# Shaping a minibinder interface against HopBG1

The target is HopBG1, a protein from Pseudomonadota, and the binder is a 77-residue minibinder.

Target sequence, possibly a single domain: MQIYDRGRQSMIDVAIESSASGNAKKIEIRSASPTRSQHFGTMSVAPQLNSLRLLSIENHKKTAVRQVGSRFLEIADRMRSDLALSSVSLMCQDEGAAKFFYKNGFRFVGSGADAKNSALKHHIDHPQDALPDEIVFLGDMERK

Starting binder: SRLTRLRNELEEFTRLFNKLVKFLQRKRKKLGKEAFEAKLDKYARALHEIYMKYLGEVKPISFEDFYNYLYGKVMSG

Predicted starting complex, target first:
Amino acid sequence: MQIYDRGRQSMIDVAIESSASGNAKKIEIRSASPTRSQHFGTMSVAPQLNSLRLLSIENHKKTAVRQVGSRFLEIADRMRSDLALSSVSLMCQDEGAAKFFYKNGFRFVGSGADAKNSALKHHIDHPQDALPDEIVFLGDMERK
Amino acid sequence: SRLTRLRNELEEFTRLFNKLVKFLQRKRKKLGKEAFEAKLDKYARALHEIYMKYLGEVKPISFEDFYNYLYGKVMSG
Repeated sequence: MQIYDRGRQSMIDVAIESSASGNAKKIEIRSASPTRSQHFGTMSVAPQLNSLRLLSIENHKKTAVRQVGSRFLEIADRMRSDLALSSVSLMCQDEGAAKFFYKNGFRFVGSGADAKNSALKHHIDHPQDALPDEIVFLGDMERK
Repeated sequence: SRLTRLRNELEEFTRLFNKLVKFLQRKRKKLGKEAFEAKLDKYARALHEIYMKYLGEVKPISFEDFYNYLYGKVMSG
């Protein structure tokens, strides 16, 4: 598995480590070298009735590397499939997260979902147009 | 288990709540009173809906009481 190194302007190899923590599983992305172990990111997931719940996702080295989030979502989808779950779900907490998850195929569900999803599509298609201030980009999102 | 799911939902909500208090404190300092109160009301309604989805069966709260609690946290910072 590879992520983008900003300083090298190239892809680098990484190692994936997982551990159990109660009902949750913690996934870490680390440097491939055992002698120089950098910790690039962490994701926590837990199975629910019909979905894999993404509890947290973080790039610890945002200024040095890119695509950590995207690689976690690939891992989450494989875990979802292996567990025979129908979707990945999460609680979206801000506009930046909303844009990131929407670009990766997530959609808001529940109250006000159509308005939130339409506003995100428009903004992504026309980046010069800011997201509307009257819409609050919080709530459950899901990718099937 | 039911207890594990409830604990996870509480943790998710608490992180969201604390993040939004800080966000709203920043907006309070940048916006005029009327614009800030309109924004606070929109976020309070969204956040109360999430609270009731996650915790409403265990500990329901009216929107008025929730709003007053959030308002107190935002104004105290």

Two binder helices lie against the target's strands and loops. On helix 1, L16 rests on target M91 and Q93 and L20 on target L138, while E12 and K19 form salt bridges with target R53 and D94. Helix 2 sets Y43, A46, I50 and Y54 against the hydrophobic patch of target M91, V136 and L138, and pairs K39 and K53 with target D133 and D140.

All structures and binding changes here come from computation rather than experiment. Each mutant is compared with the template, the best design so far, and mutations always refer to the binder.

## 1. R15W + Y43L

With R15W + Y43L, predicted association is strongly disfavored relative to the template. R15 normally hydrogen-bonds to the backbone of target L55, and Y43 covers target V136 and L138. The mutant cannot be placed reliably, so its contacts are unknown. Tryptophan may fit the polar site poorly, or leucine may cover too little surface.

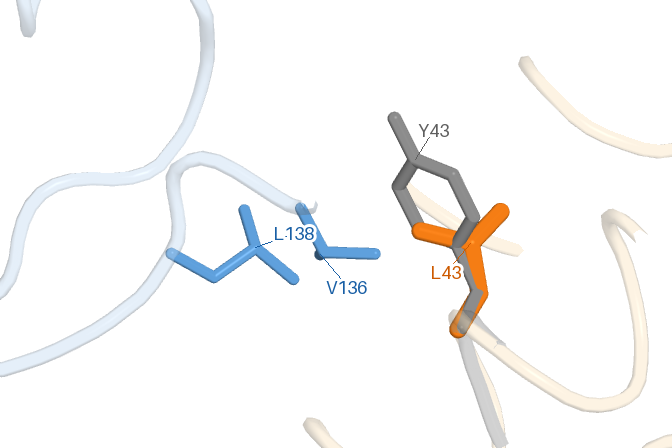
Y43L overlaid on the template's pose near target V136 and L138, with the old side chain gray, the new one orange and target residues blue. Only one of the repeated predictions is pictured each time, with dashes for its possible hydrogen bonds; the text follows the consensus of the predictions, so the two can differ.

## 2. R15I + I50L

The R15I + I50L mutant's predicted affinity decreases. Isoleucine cannot supply arginine's hydrogen bond to target L55 and only grazes target Q93. Position 50 shifts from target M91 to G139, which has no side chain to pack against. Either change could be responsible.

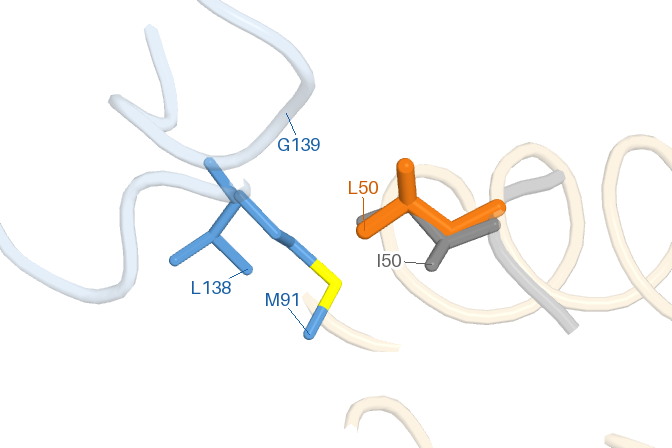
I50L beside target M91, L138 and G139.

## 3. I50L + K53Y

The I50L + K53Y mutant shows greatly reduced binding in the model. L50 again moves from target M91 to G139, and Y53 merely brushes target D140, where lysine formed a salt bridge. Binder K39 also loses its bridge to target D133, so weaker charge pairing along helix 2 is a plausible cause.

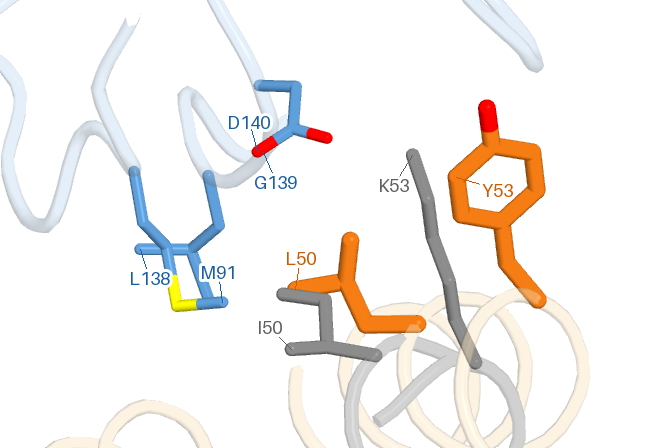
I50L and K53Y with target M91, L138, G139 and D140.

## 4. E49Y

For the binder carrying E49Y, computed association is heavily disfavored. E49 hydrogen-bonds to target S111, and with tyrosine there no dependable binding arrangement emerges. This single mutation suggests that the site suits a flexible carboxylate much better than a bulky ring.

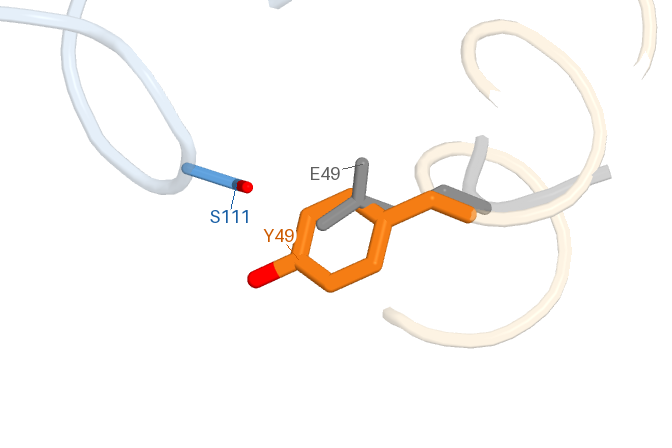
E49Y overlaid on the template's pose beside target S111.

## 5. E12M + L20F

The E12M + L20F mutant's expected affinity is roughly maintained, and the template stays. M12 gives up the salt bridge to target R53, while F20 keeps the contact with target L138, which binder L47 now reaches in place of Y43. The bridge may be dispensable here, or the repacking may offset its loss.

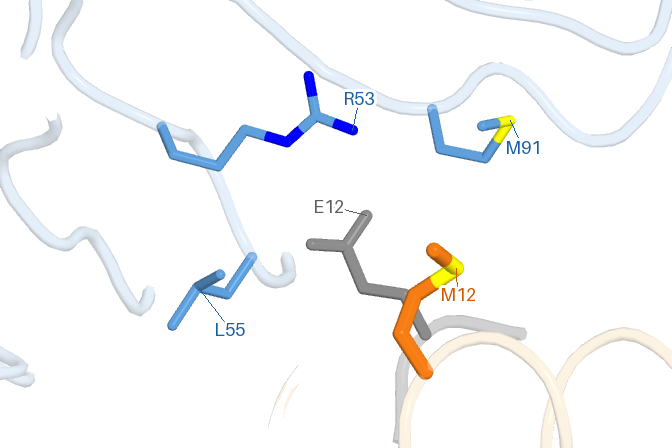
E12M near target R53, L55 and M91.

## 6. E12Q + E49A

The E12Q + E49A mutant shows reduced predicted binding. Q12 replaces the salt bridge to target R53 with a hydrogen bond and leans on target L55, while A49 loses the bond to target S111. Since the previous mutant tolerates losing E12, suspicion falls on E49A, though neither mutation is tested alone.

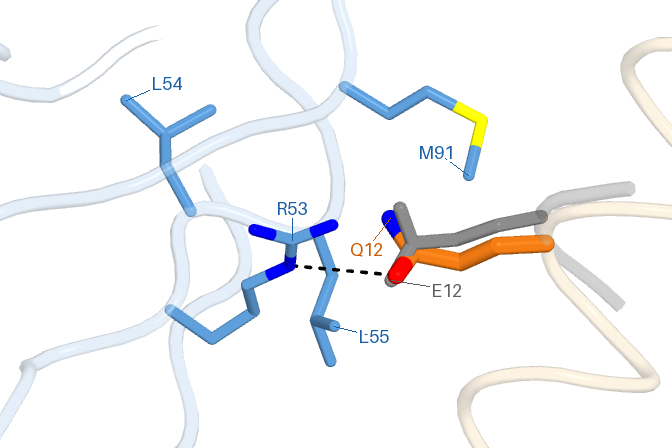
E12Q among target R53, L54, L55 and M91.

## 7. L16Q

With L16Q, modelled association is far less favorable than the template's. Glutamine still lies against target M91 and Q93 and even adds hydrogen bonding to Q93. However, binder K19 loses its salt bridge to target D94, and binder L20 leaves target L138. The new bonding probably cannot repay these losses and the cost of burying a polar amide.

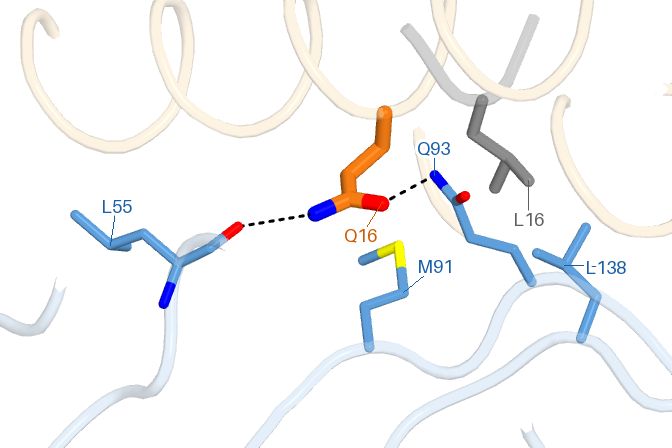
L16Q with target L55, M91, Q93 and L138.

## 8. E9Y

The E9Y mutant's predicted affinity increases greatly. E9 has no lasting contact with the target, whereas tyrosine reaches target Q48 and hydrogen-bonds to it. Binder R5 and N8 also engage Q48, and binder E12 settles against target M91, suggesting that the early turns of helix 1 become better anchored. This mutant becomes the template.

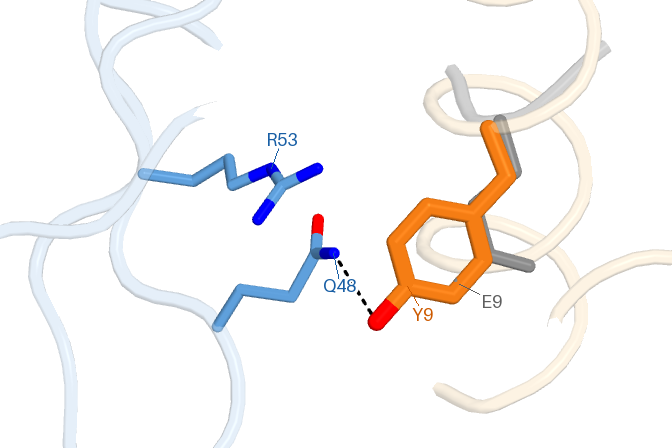
E9Y beside target Q48 and R53.

## 9. L16V

The L16V mutant shows reduced computed binding. In the new template, L16 spans target M91, Q93 and L138. Valine keeps the first two but misses L138, so hydrophobic character alone seems insufficient: this position also appears to need reach.

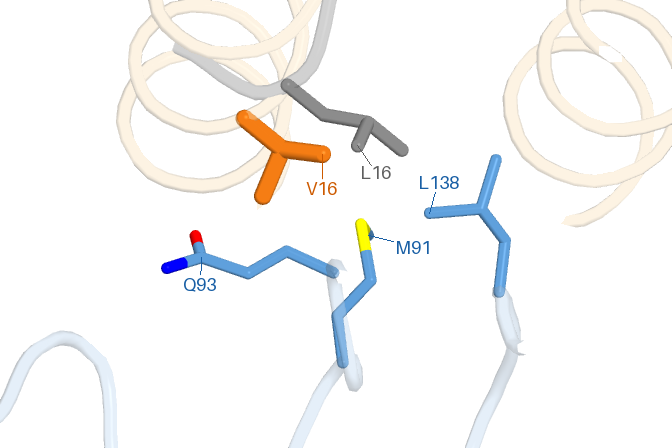
L16V facing target M91, Q93 and L138.

## 10. R7P + E12I

For the binder carrying R7P + E12I, predicted association is strongly disfavored. R7 only skims target N23, whereas E12 pairs with target R53 and contacts L55, M91 and Q93. The mutant has no trustworthy placement. Proline lacks the backbone NH that a helix uses and may distort helix 1, though E12I could contribute too.

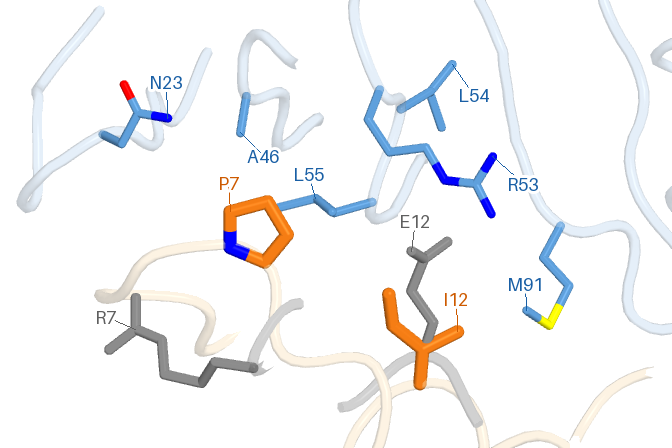
R7P and E12I with target N23, R53, L55 and M91.

## 11. N8R + K39G

The N8R + K39G mutant's modelled affinity falls sharply. Position 8 stays on target L55 but switches its hydrogen bond from target Q48 to N23. Glycine removes the salt bridge to target D133 and may loosen helix 2, where Y43 loses target L138. The two effects cannot be separated.

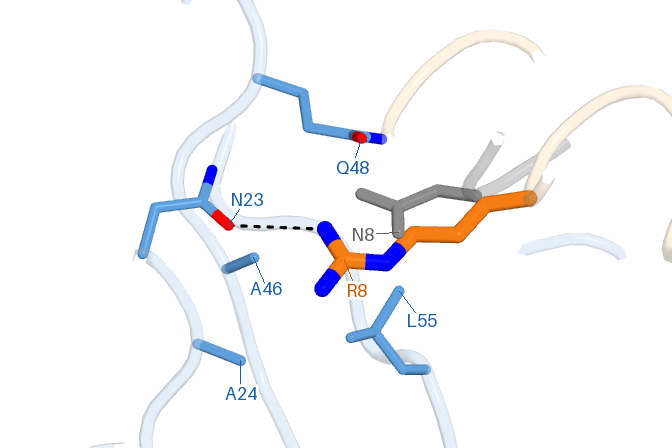
N8R near target N23, Q48 and L55.

## 12. L16M + K42R

The L16M + K42R mutant shows improved predicted binding. Both positions keep their partners: M16 spans target M91, Q93 and L138, while R42 bonds to the backbone and carboxylate of target D133 and rests on E134. Binder L47 gains contact with target L138. A closer fit is possible, but the contacts do not reveal which mutation helps. Both join E9Y in the template.

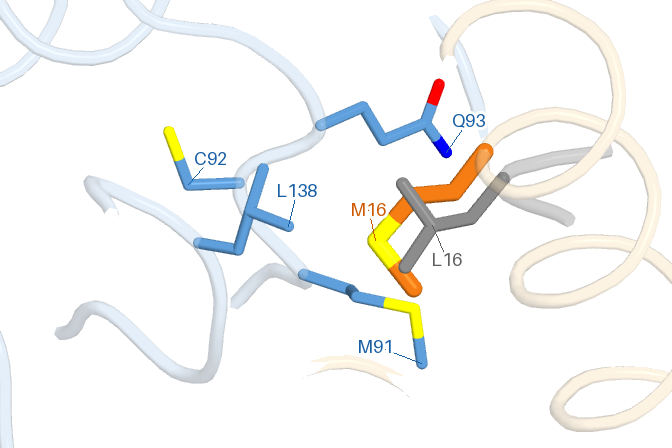
L16M against target M91, C92, Q93 and L138.

## 13. L20H + L47I

With L20H + L47I, expected association is about on par with the template, which is retained. Histidine takes over leucine's contact with target L138, but I47 hardly reaches that residue. Binder M16 also loses L138, and binder I50 loses target M91. The contacts leave unexplained why thinner packing costs so little.

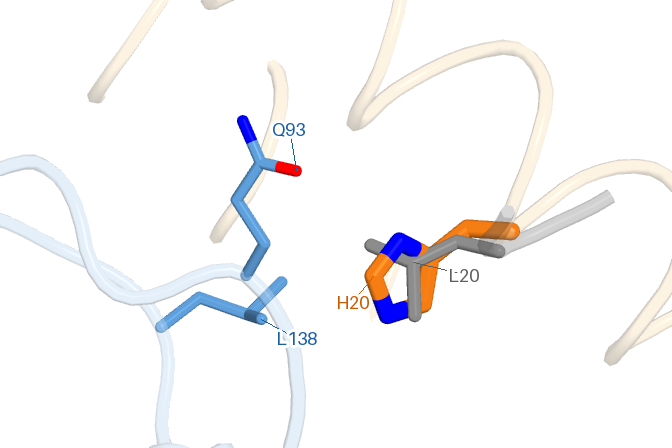
L20H beside target Q93 and L138.

## 14. R15Y + K19R

The R15Y + K19R mutant's computed affinity decreases. Y15 loses the hydrogen bond to the backbone of target L55 and makes only glancing contact with Q93. R19 preserves the salt bridge to target D94 and adds a hydrogen bond to Q93. R15Y therefore seems the likelier cause, consistent with mutants 1 and 2.

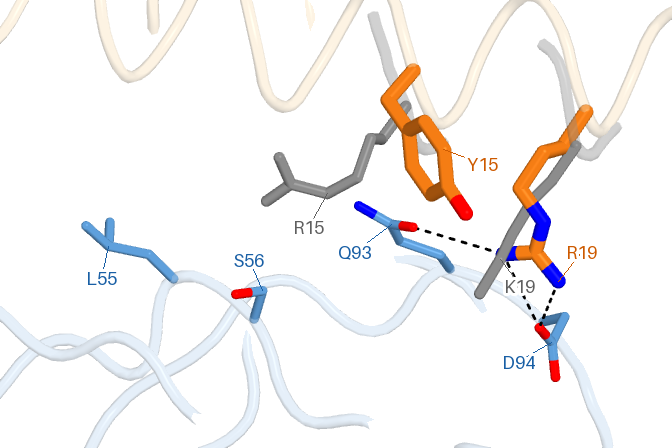
R15Y and K19R with target L55, S56, Q93 and D94.

## 15. E12T + R42H

The E12T + R42H mutant shows much weaker predicted binding. T12 retains only target M91, losing the bridge to R53, and the shorter, largely neutral H42 no longer bonds to target D133. Binder T4, R5 and N8 also lose contacts. Removing a charge pair from each helix at once may explain the size of the drop.

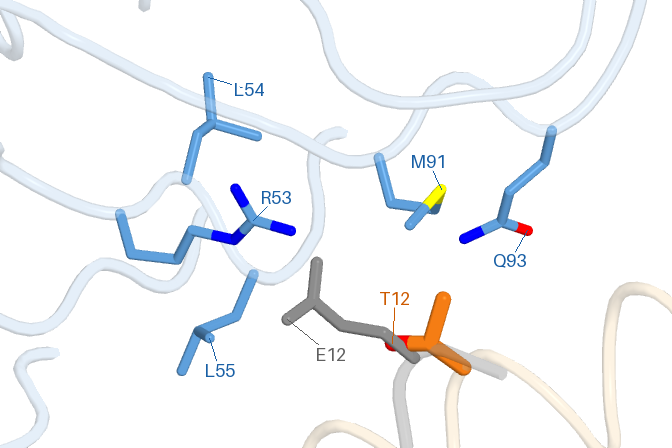
E12T near target R53, L55, M91 and Q93.

## 16. L20N + Y54H

For the binder carrying L20N + Y54H, predicted association is favored over the template. N20 still touches target L138 and adds a hydrogen bond to the backbone of target Q93. H54 keeps tyrosine's bond to target D140 but gives up R53 and M91. The new backbone bond is a plausible source of the gain, although neither mutation is isolated. Both are carried forward.

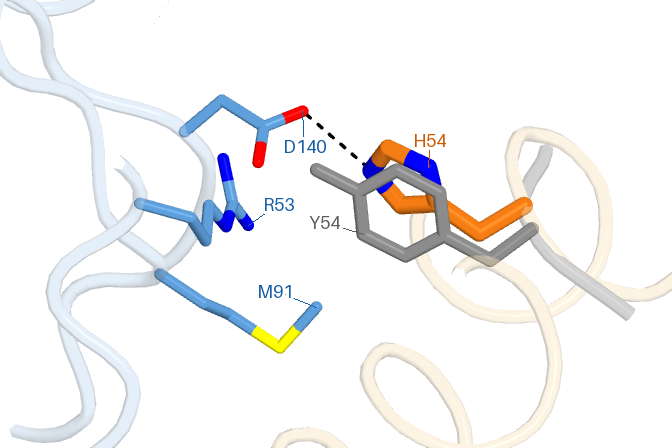
Y54H with target R53, M91 and D140.

## What HopBG1 wants from a binder

The best design is mutant 16, carrying E9Y + L16M + L20N + K42R + Y54H. It is predicted to bind far better than the start, with a confidently modelled interface.

Final binder: SRLTRLRNYLEEFTRMFNKNVKFLQRKRKKLGKEAFEAKLDRYARALHEIYMKHLGEVKPISFEDFYNYLYGKVMSG

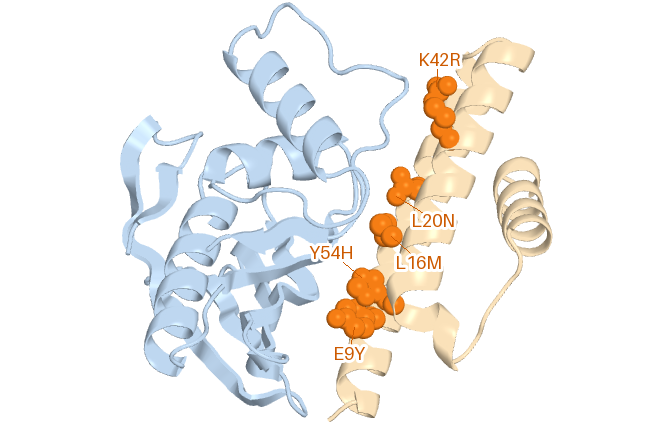
The final complex, with the target pale blue, the binder pale orange and side chains that differ from the start as orange spheres.

At the center, the predictions favor a long nonpolar side chain at binder position 16, methionine or leucine, over valine or glutamine. Binder Y43, A46, L47 and I50 complete the cover of target M91, V136 and L138. Position 20 is more permissive, and the best design combines asparagine there with histidine at 54.

Around this center, the predictions favor polar groups that reach specific partners. Tyrosine at binder position 9, bonding to target Q48, is the clearest gain. The favored pattern also keeps binder N8 on Q48, R15 on the L55 backbone and E49 on S111. Positive side chains at binder positions 19, 39, 42 and 53 meet target D94, D133 and D140. Binder E12 complements target R53, though one mutant loses that bridge without net cost.

The predictions argue against tyrosine at 49 and, less certainly because the mutations come in pairs, against proline within helix 1, hydrophobic or aromatic replacements for R15, leucine at 43 or 50, and removing the positive charges that helix 2 presents to the target.